Designing a nanobody against an HPr family protein

The target was a Lachnospiraceae protein of the HPr family, the small phosphate carriers of the bacterial phosphotransferase system. The site lay mainly along its beta strands and an adjoining loop.

Target sequence: MEKQVVVGSSSGTYPKPISLLVQTASRFDSSIYLQKGSQTINVKSIVGVLGICLKSGDEITLYTSGRDEENALNRIEGFLSKM

Starting nanobody: QVQLVESGGGLVQTGGSLRLSCAASGRTFSLNFMGWFRQAPGKEREFVSSILLEEGIRFYANSVKGRFTISRDNAKNTVYLQMNSLKAEDTAVYYCAASLGENLNKDDEDEYDYWGQGTQVTVSS

All structures and outcomes here were computed, with each design judged at its modelled interface, and none was measured. Numbering runs sequentially along each chain and follows no antibody scheme.

Initially, the binder's CDR2 lay against target Ser31, Tyr33, Gln35, Thr40, Tyr63 and Ser65, and CDR1 touched Thr40. CDR3 ran alongside target Ser38 to Asn42, making backbone hydrogen bonds. Each design was built from and compared with the best so far, called the reference.

Design 1. N103F, L104I and K106F together were predicted to be strongly deleterious. All three original CDR3 residues had hydrogen-bonded to the target backbone: Asn103 to Asn42, Leu104 to Thr40 and Lys106 to Ser38. The variant could not be placed reliably, so its contacts were unknown and no single replacement could be blamed.

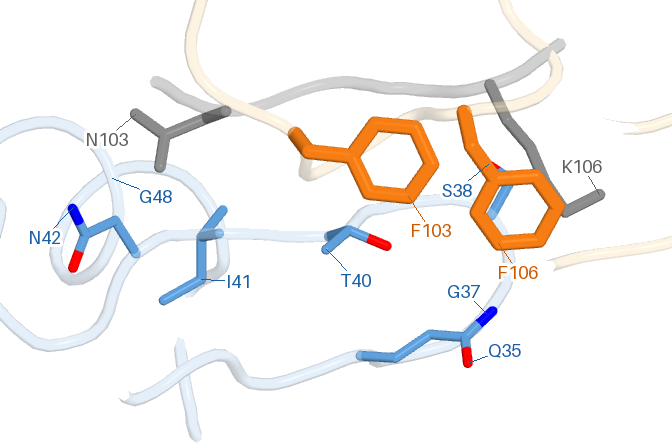
N103F and K106F are overlaid on the earlier pose near target Ser38, Thr40 and Asn42, with old side chains gray, new ones orange and target residues blue. These views use one predicted model apiece and draw its polar contacts as dashes; the discussion ignores those that don't recur across predictions.

Design 2. With E54K and F59W, the modelled interaction got weaker. Binder position 54 made no lasting contact either way. Phe59 had rested against target Gln35, Thr40 and Tyr63, whereas tryptophan hydrogen-bonded to Gln35 and Tyr63 and still touched Thr40. Binder Phe33 lost its own contact with Thr40, perhaps crowded by the larger ring.

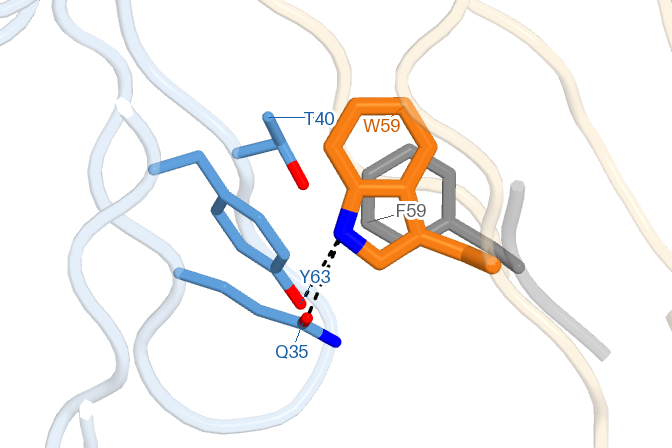
F59W is shown with target Gln35, Thr40 and Tyr63.

Design 3. K106T alone made the modelled interaction much weaker. Lysine had lain against target Ser38 and paired with its backbone, but the variant had no dependable pose. Threonine branches close to the main chain and may have disturbed that pairing.

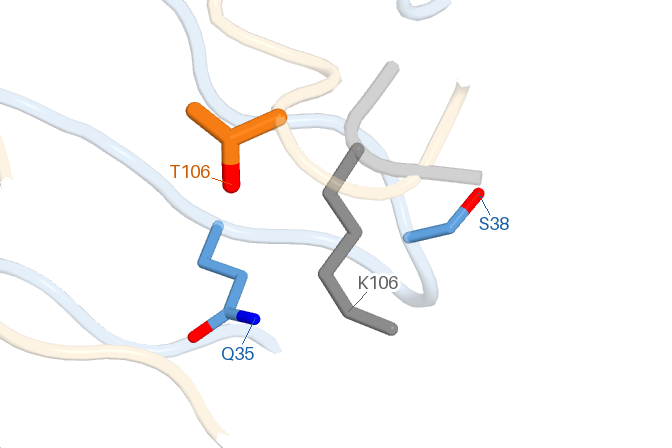
K106T is overlaid on the earlier pose beside target Gln35 and Ser38.

Design 4. F33R, E54K and K106F were predicted to be beneficial, and all three entered the reference. Binder Arg33 hydrogen-bonded to target Thr40, which phenylalanine had only touched, while Lys54 stayed out of contact. Phe106 kept the backbone bond to target Ser38 and spread onto Gln35 and Thr40. Elsewhere, binder Asn103 gained target Ser45 and Gly48, while Glu55 left target Ser65. A polar partner for the threonine hydroxyl and a broad ring over the strands both plausibly helped, though their contributions were not separated.

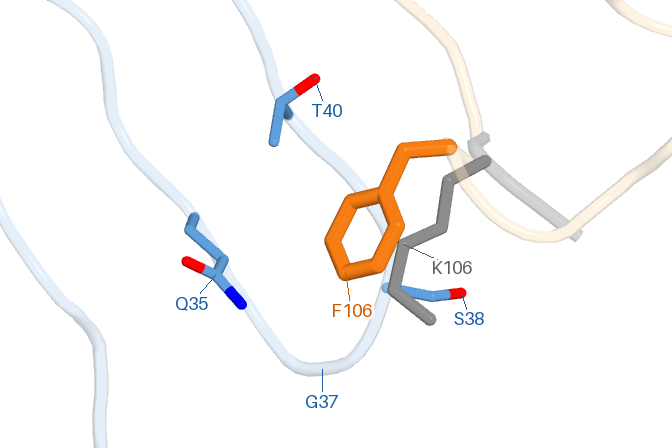
K106F is shown with target Gln35, Gly37, Ser38 and Thr40.

Design 5. Combining F59W with D107T was predicted to be highly deleterious. In the reference, binder Phe59 covered target Gln35, Thr40 and Tyr63, and Asp107 hydrogen-bonded to target Ser38. No trustworthy pose emerged to show what became of these contacts.

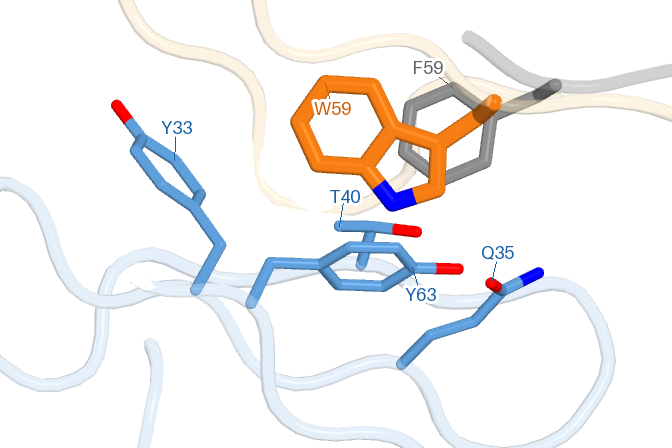
F59W appears beside target Tyr33, Gln35, Thr40 and Tyr63.

Design 6. D107T by itself also left the modelled interaction far weaker, again with an uncertain pose. Losing the aspartate's hydrogen bond to target Ser38 may have mattered in this version of the loop.

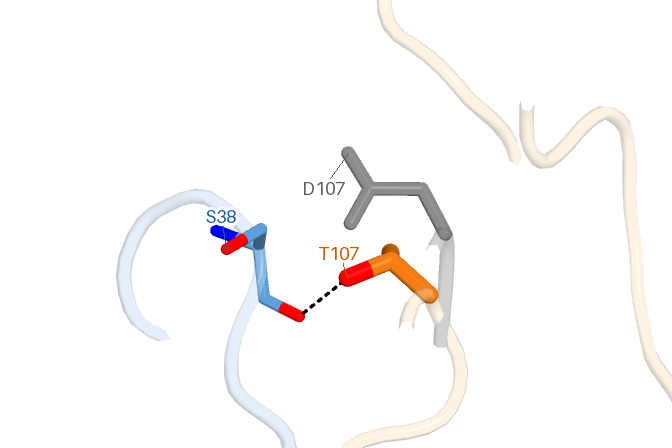
D107T is shown next to target Ser38.

Design 7. With G101R and D107T, the modelled interaction got stronger, and both were carried forward. Binder Thr107 touched target Ser38 without the aspartate's hydrogen bond. Binder Asn105 shifted its packing from target Gln39 to Ser38, and Glu55 regained target Ser65. Only G101R distinguished this from design 6, so it accounted for the reversal. Yet neither glycine nor arginine at 101 made a steady target contact, suggesting an indirect effect, perhaps on loop shape.

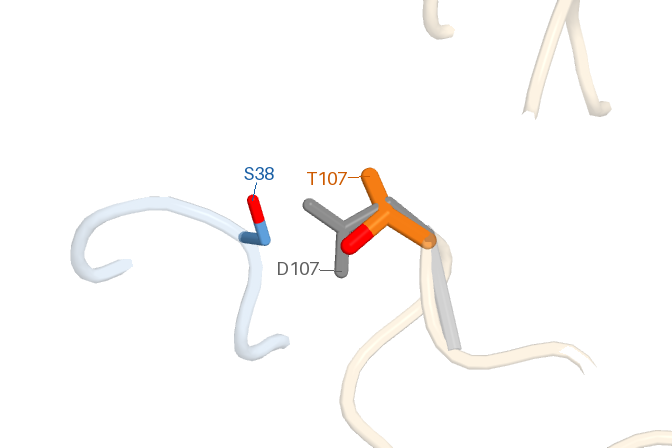
The D107T replacement is drawn with target Ser38.

Design 8. N103T was predicted to be strongly deleterious. Threonine still met target Ile41 and Gly48, but lost the asparagine's hydrogen bonds to Ser45 and the Asn42 backbone. Binder Glu102 also stopped packing against Asn42. Polarity alone seemed insufficient here, probably because the longer amide reached partners that a short hydroxyl side chain could not.

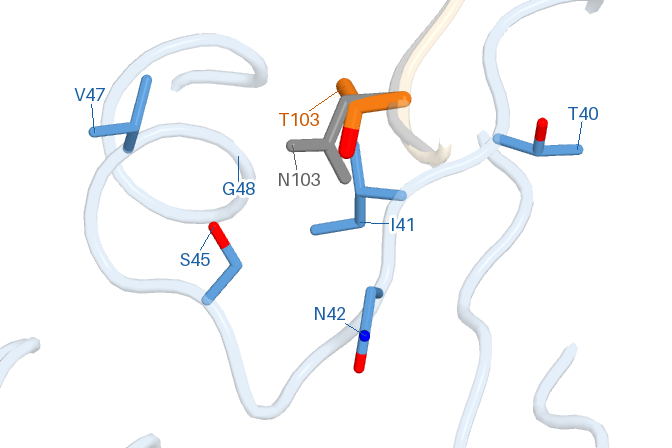
N103T is shown among target Ile41, Asn42, Ser45 and Gly48.

Design 9. R33F with I57R made the modelled interaction much weaker. Binder Arg57 kept the isoleucine's contact with target Tyr63, added a hydrogen bond to it and formed a salt bridge with target Glu2. However, reverting position 33 gave up the hydrogen bond to target Thr40. Packing was also lost between binder Glu55, Phe59 and Phe106 and target Ser31, Tyr63 and Gln35, respectively. These scattered losses apparently outweighed the new charge pair.

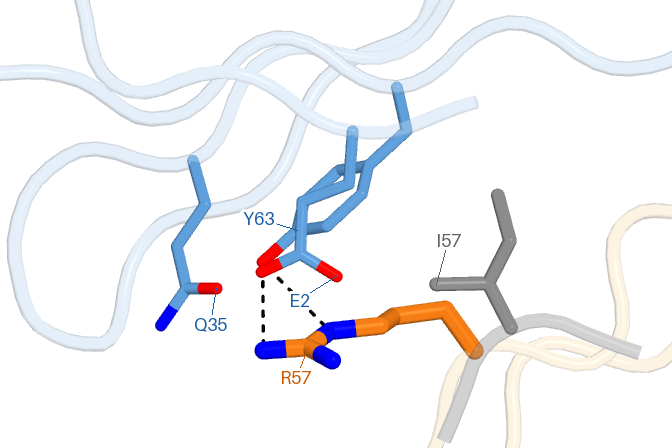
I57R is shown with target Glu2, Gln35 and Tyr63.

Design 10. F59Q was predicted to be beneficial and joined the reference. Glutamine only grazed target Gln35, Thr40 and Tyr63, where the ring had packed, while binder Phe106 gained target Gln39. The contacts did not fully explain the gain. Since both phenylalanines had shared Gln35 and Thr40, removing one may have let the other settle.

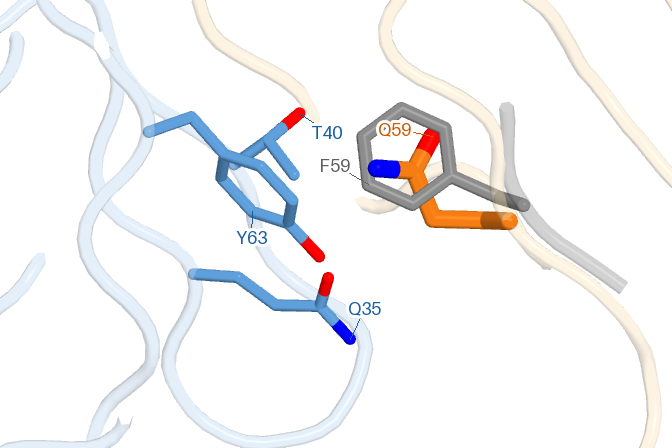
F59Q appears beside target Gln35, Thr40 and Tyr63.

Design 11. The pair Q59H and L104Y was predicted to be severely deleterious. Binder Gln59 had made only light contact, and Leu104 had paired with the backbone of target Thr40. Either new ring might have been hard to accommodate, but without a reliable pose the cause stayed open.

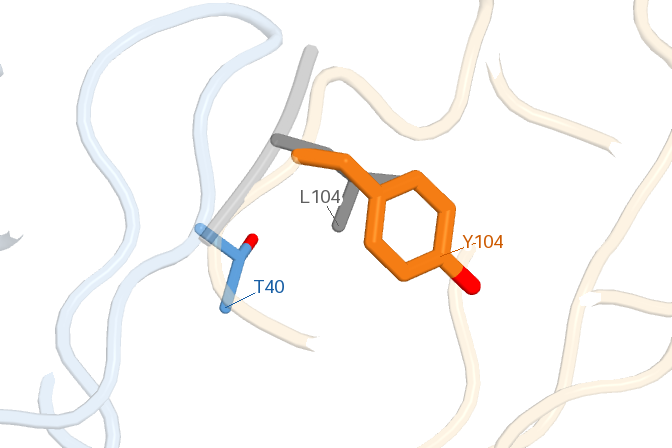
L104Y is shown next to target Thr40.

Design 12. E102V weakened the modelled interaction. Glutamate had touched and hydrogen-bonded to target Asn42, whereas valine, with no polar side-chain group, lay against target Tyr33. Binder Glu55 gained a hydrogen bond to that tyrosine but left target Ser65. Nonpolar contact seemed a poor exchange for the bond to Asn42.

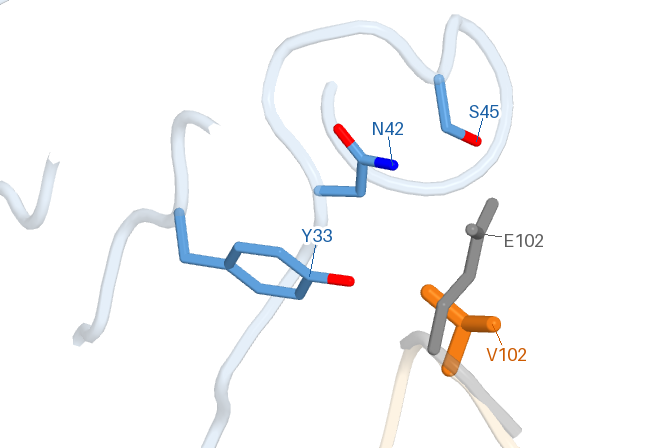
E102V is shown with target Tyr33, Asn42 and Ser45.

Design 13. E102D plus F106I was predicted to be deleterious. Binder Asp102 kept the bond to target Asn42 and added another to Tyr33. Binder Ile106 held onto target Ser38 but lacked the ring's reach to Gln35, Gln39 and Thr40. The hydrogen bond from binder Arg33 to Thr40 vanished, and Glu55 traded its bond to target Ser31 for others. Reduced coverage at 106 was a plausible cause, but neither replacement was tested alone.

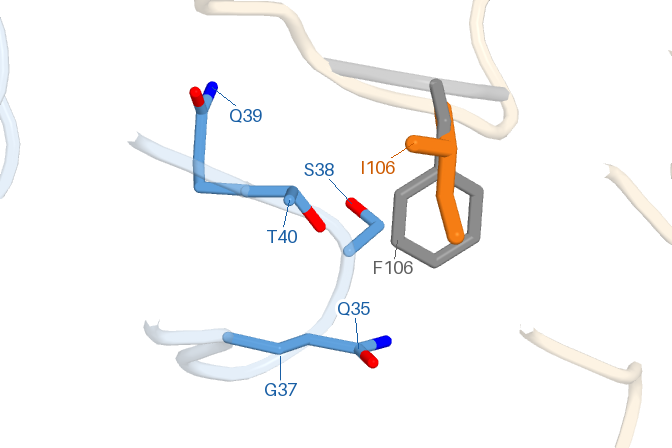
F106I is shown with target Gln35, Ser38, Gln39 and Thr40.

Design 14. After N103R, the modelled interaction got far weaker. Arginine merely brushed target Thr40, abandoning the asparagine's contacts with Ile41, Asn42, Ser45 and Gly48. Over in CDR2, Glu55 lost target Ser31 and Ser65, suggesting that the long side chain had shifted the whole binder.

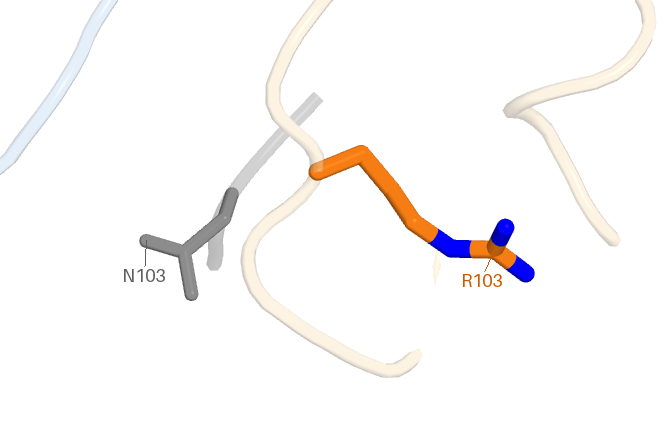
N103R is shown with the old binder overlaid on the new pose and no target residue near enough to draw.

Design 15. N32V and E102I together were predicted to be strongly deleterious. Binder position 32 lost its faint contact with target Tyr33. Ile102 lay against that tyrosine instead of bonding to target Asn42, and binder Glu55 left target Ser65. This echoed design 12, although the larger penalty could have come from either replacement.

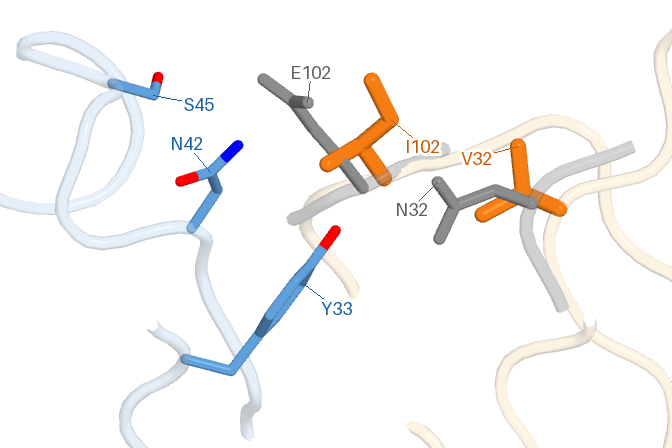
E102I and N32V are shown with target Tyr33, Asn42 and Ser45.

Design 16. N103Y with F106T greatly weakened the modelled interaction. The replacements removed both the amide that bonded to target Asn42 and Ser45 and the ring that covered Gln35 and Ser38 to Thr40. The new pose was unresolved, but the result fitted the earlier sensitivity of both positions.

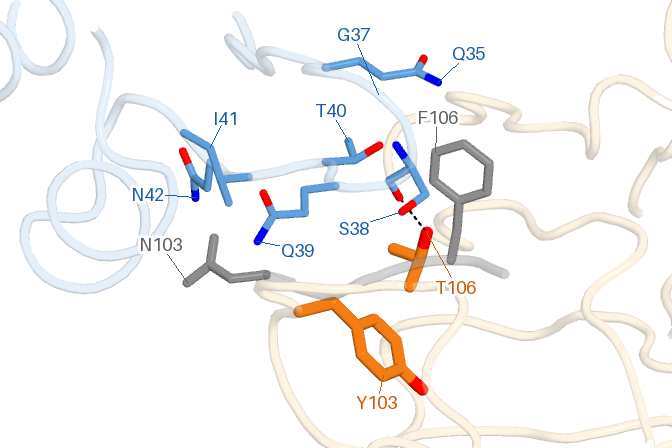
N103Y and F106T are shown with target Gln35 and the stretch from Gly37 to Asn42.

Design 17. L52F and T107G were predicted to be roughly neutral and were not kept. Binder Phe52 met target Tyr33 as leucine had, while Gly107 retained little of the threonine's contact with target Ser38. Binder Asn105 took over target Gln39 from Phe106, and Glu55 lost its packing against Tyr33. Either both replacements were tolerated or their effects cancelled.

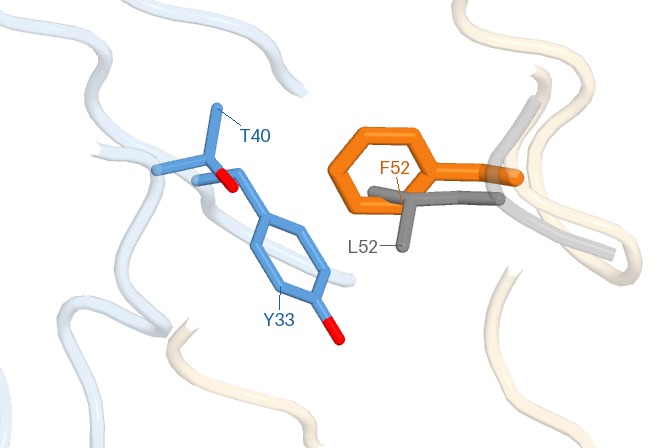
L52F is shown beside target Tyr33 and Thr40.

Design 18. The reversion T107D was predicted to be deleterious. Aspartate restored a hydrogen bond to target Ser38 in place of the threonine's packing, but binder Glu102 lost target Asn42 and Glu55 lost target Ser65. Set against design 6, this suggested that the preference at 107 depended on the rest of the binder, possibly on Arg101.

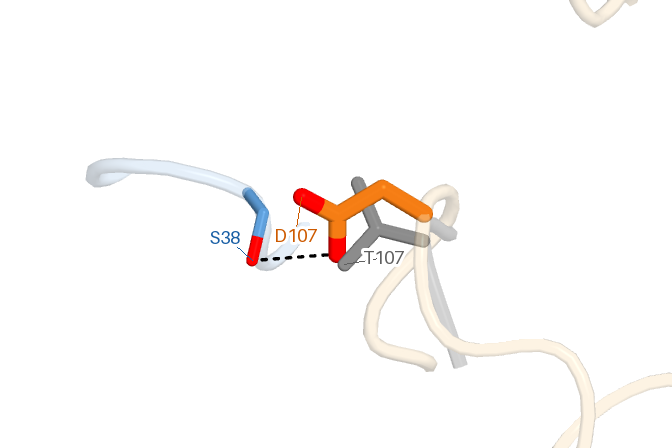
T107D is shown next to target Ser38.

Design 10 was the best overall, carrying F33R, E54K, F59Q, G101R, K106F and D107T. Its interface was confidently predicted, and its modelled interaction was much stronger than that of the starting nanobody.

Final sequence: QVQLVESGGGLVQTGGSLRLSCAASGRTFSLNRMGWFRQAPGKEREFVSSILLKEGIRQYANSVKGRFTISRDNAKNTVYLQMNSLKAEDTAVYYCAASLRENLNFTDEDEYDYWGQGTQVTVSS

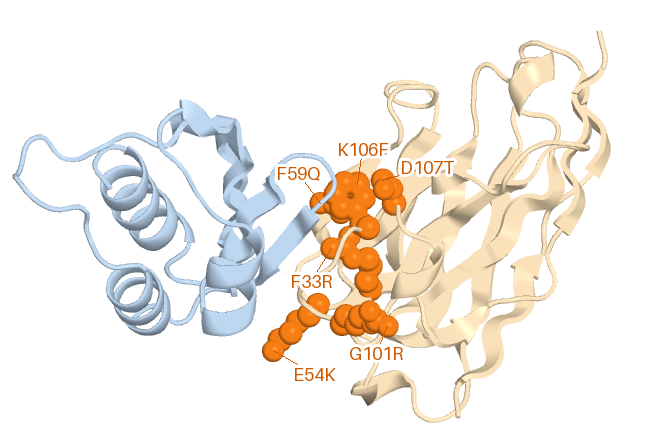
The whole final complex is shown with the target pale blue, the binder pale orange and side chains that differ from the start as orange spheres.

For this target, the predictions favored a CDR3 paired through the backbone of positions 104 and 106 with target Thr40 and Ser38. Its preferred side chains were Asn103 bonding to target Asn42 and Ser45, an acidic residue at 102 reaching Asn42, and a broad Phe106 ring covering target Gln35 and Ser38 to Thr40. Thr107 was favored only alongside Arg101.

Outside CDR3, the favored arrangement had Arg33 bonding to target Thr40, Glu55 bonding to target Ser31, and hydrophobic residues at 52 and 57 against target Tyr33 and Tyr63. Glutamine was preferred to phenylalanine at 59. The predictions argued against replacing Asn103, putting beta-branched residues at 102 or 106, and adding a hydrogen bond or salt bridge at the expense of established contacts elsewhere.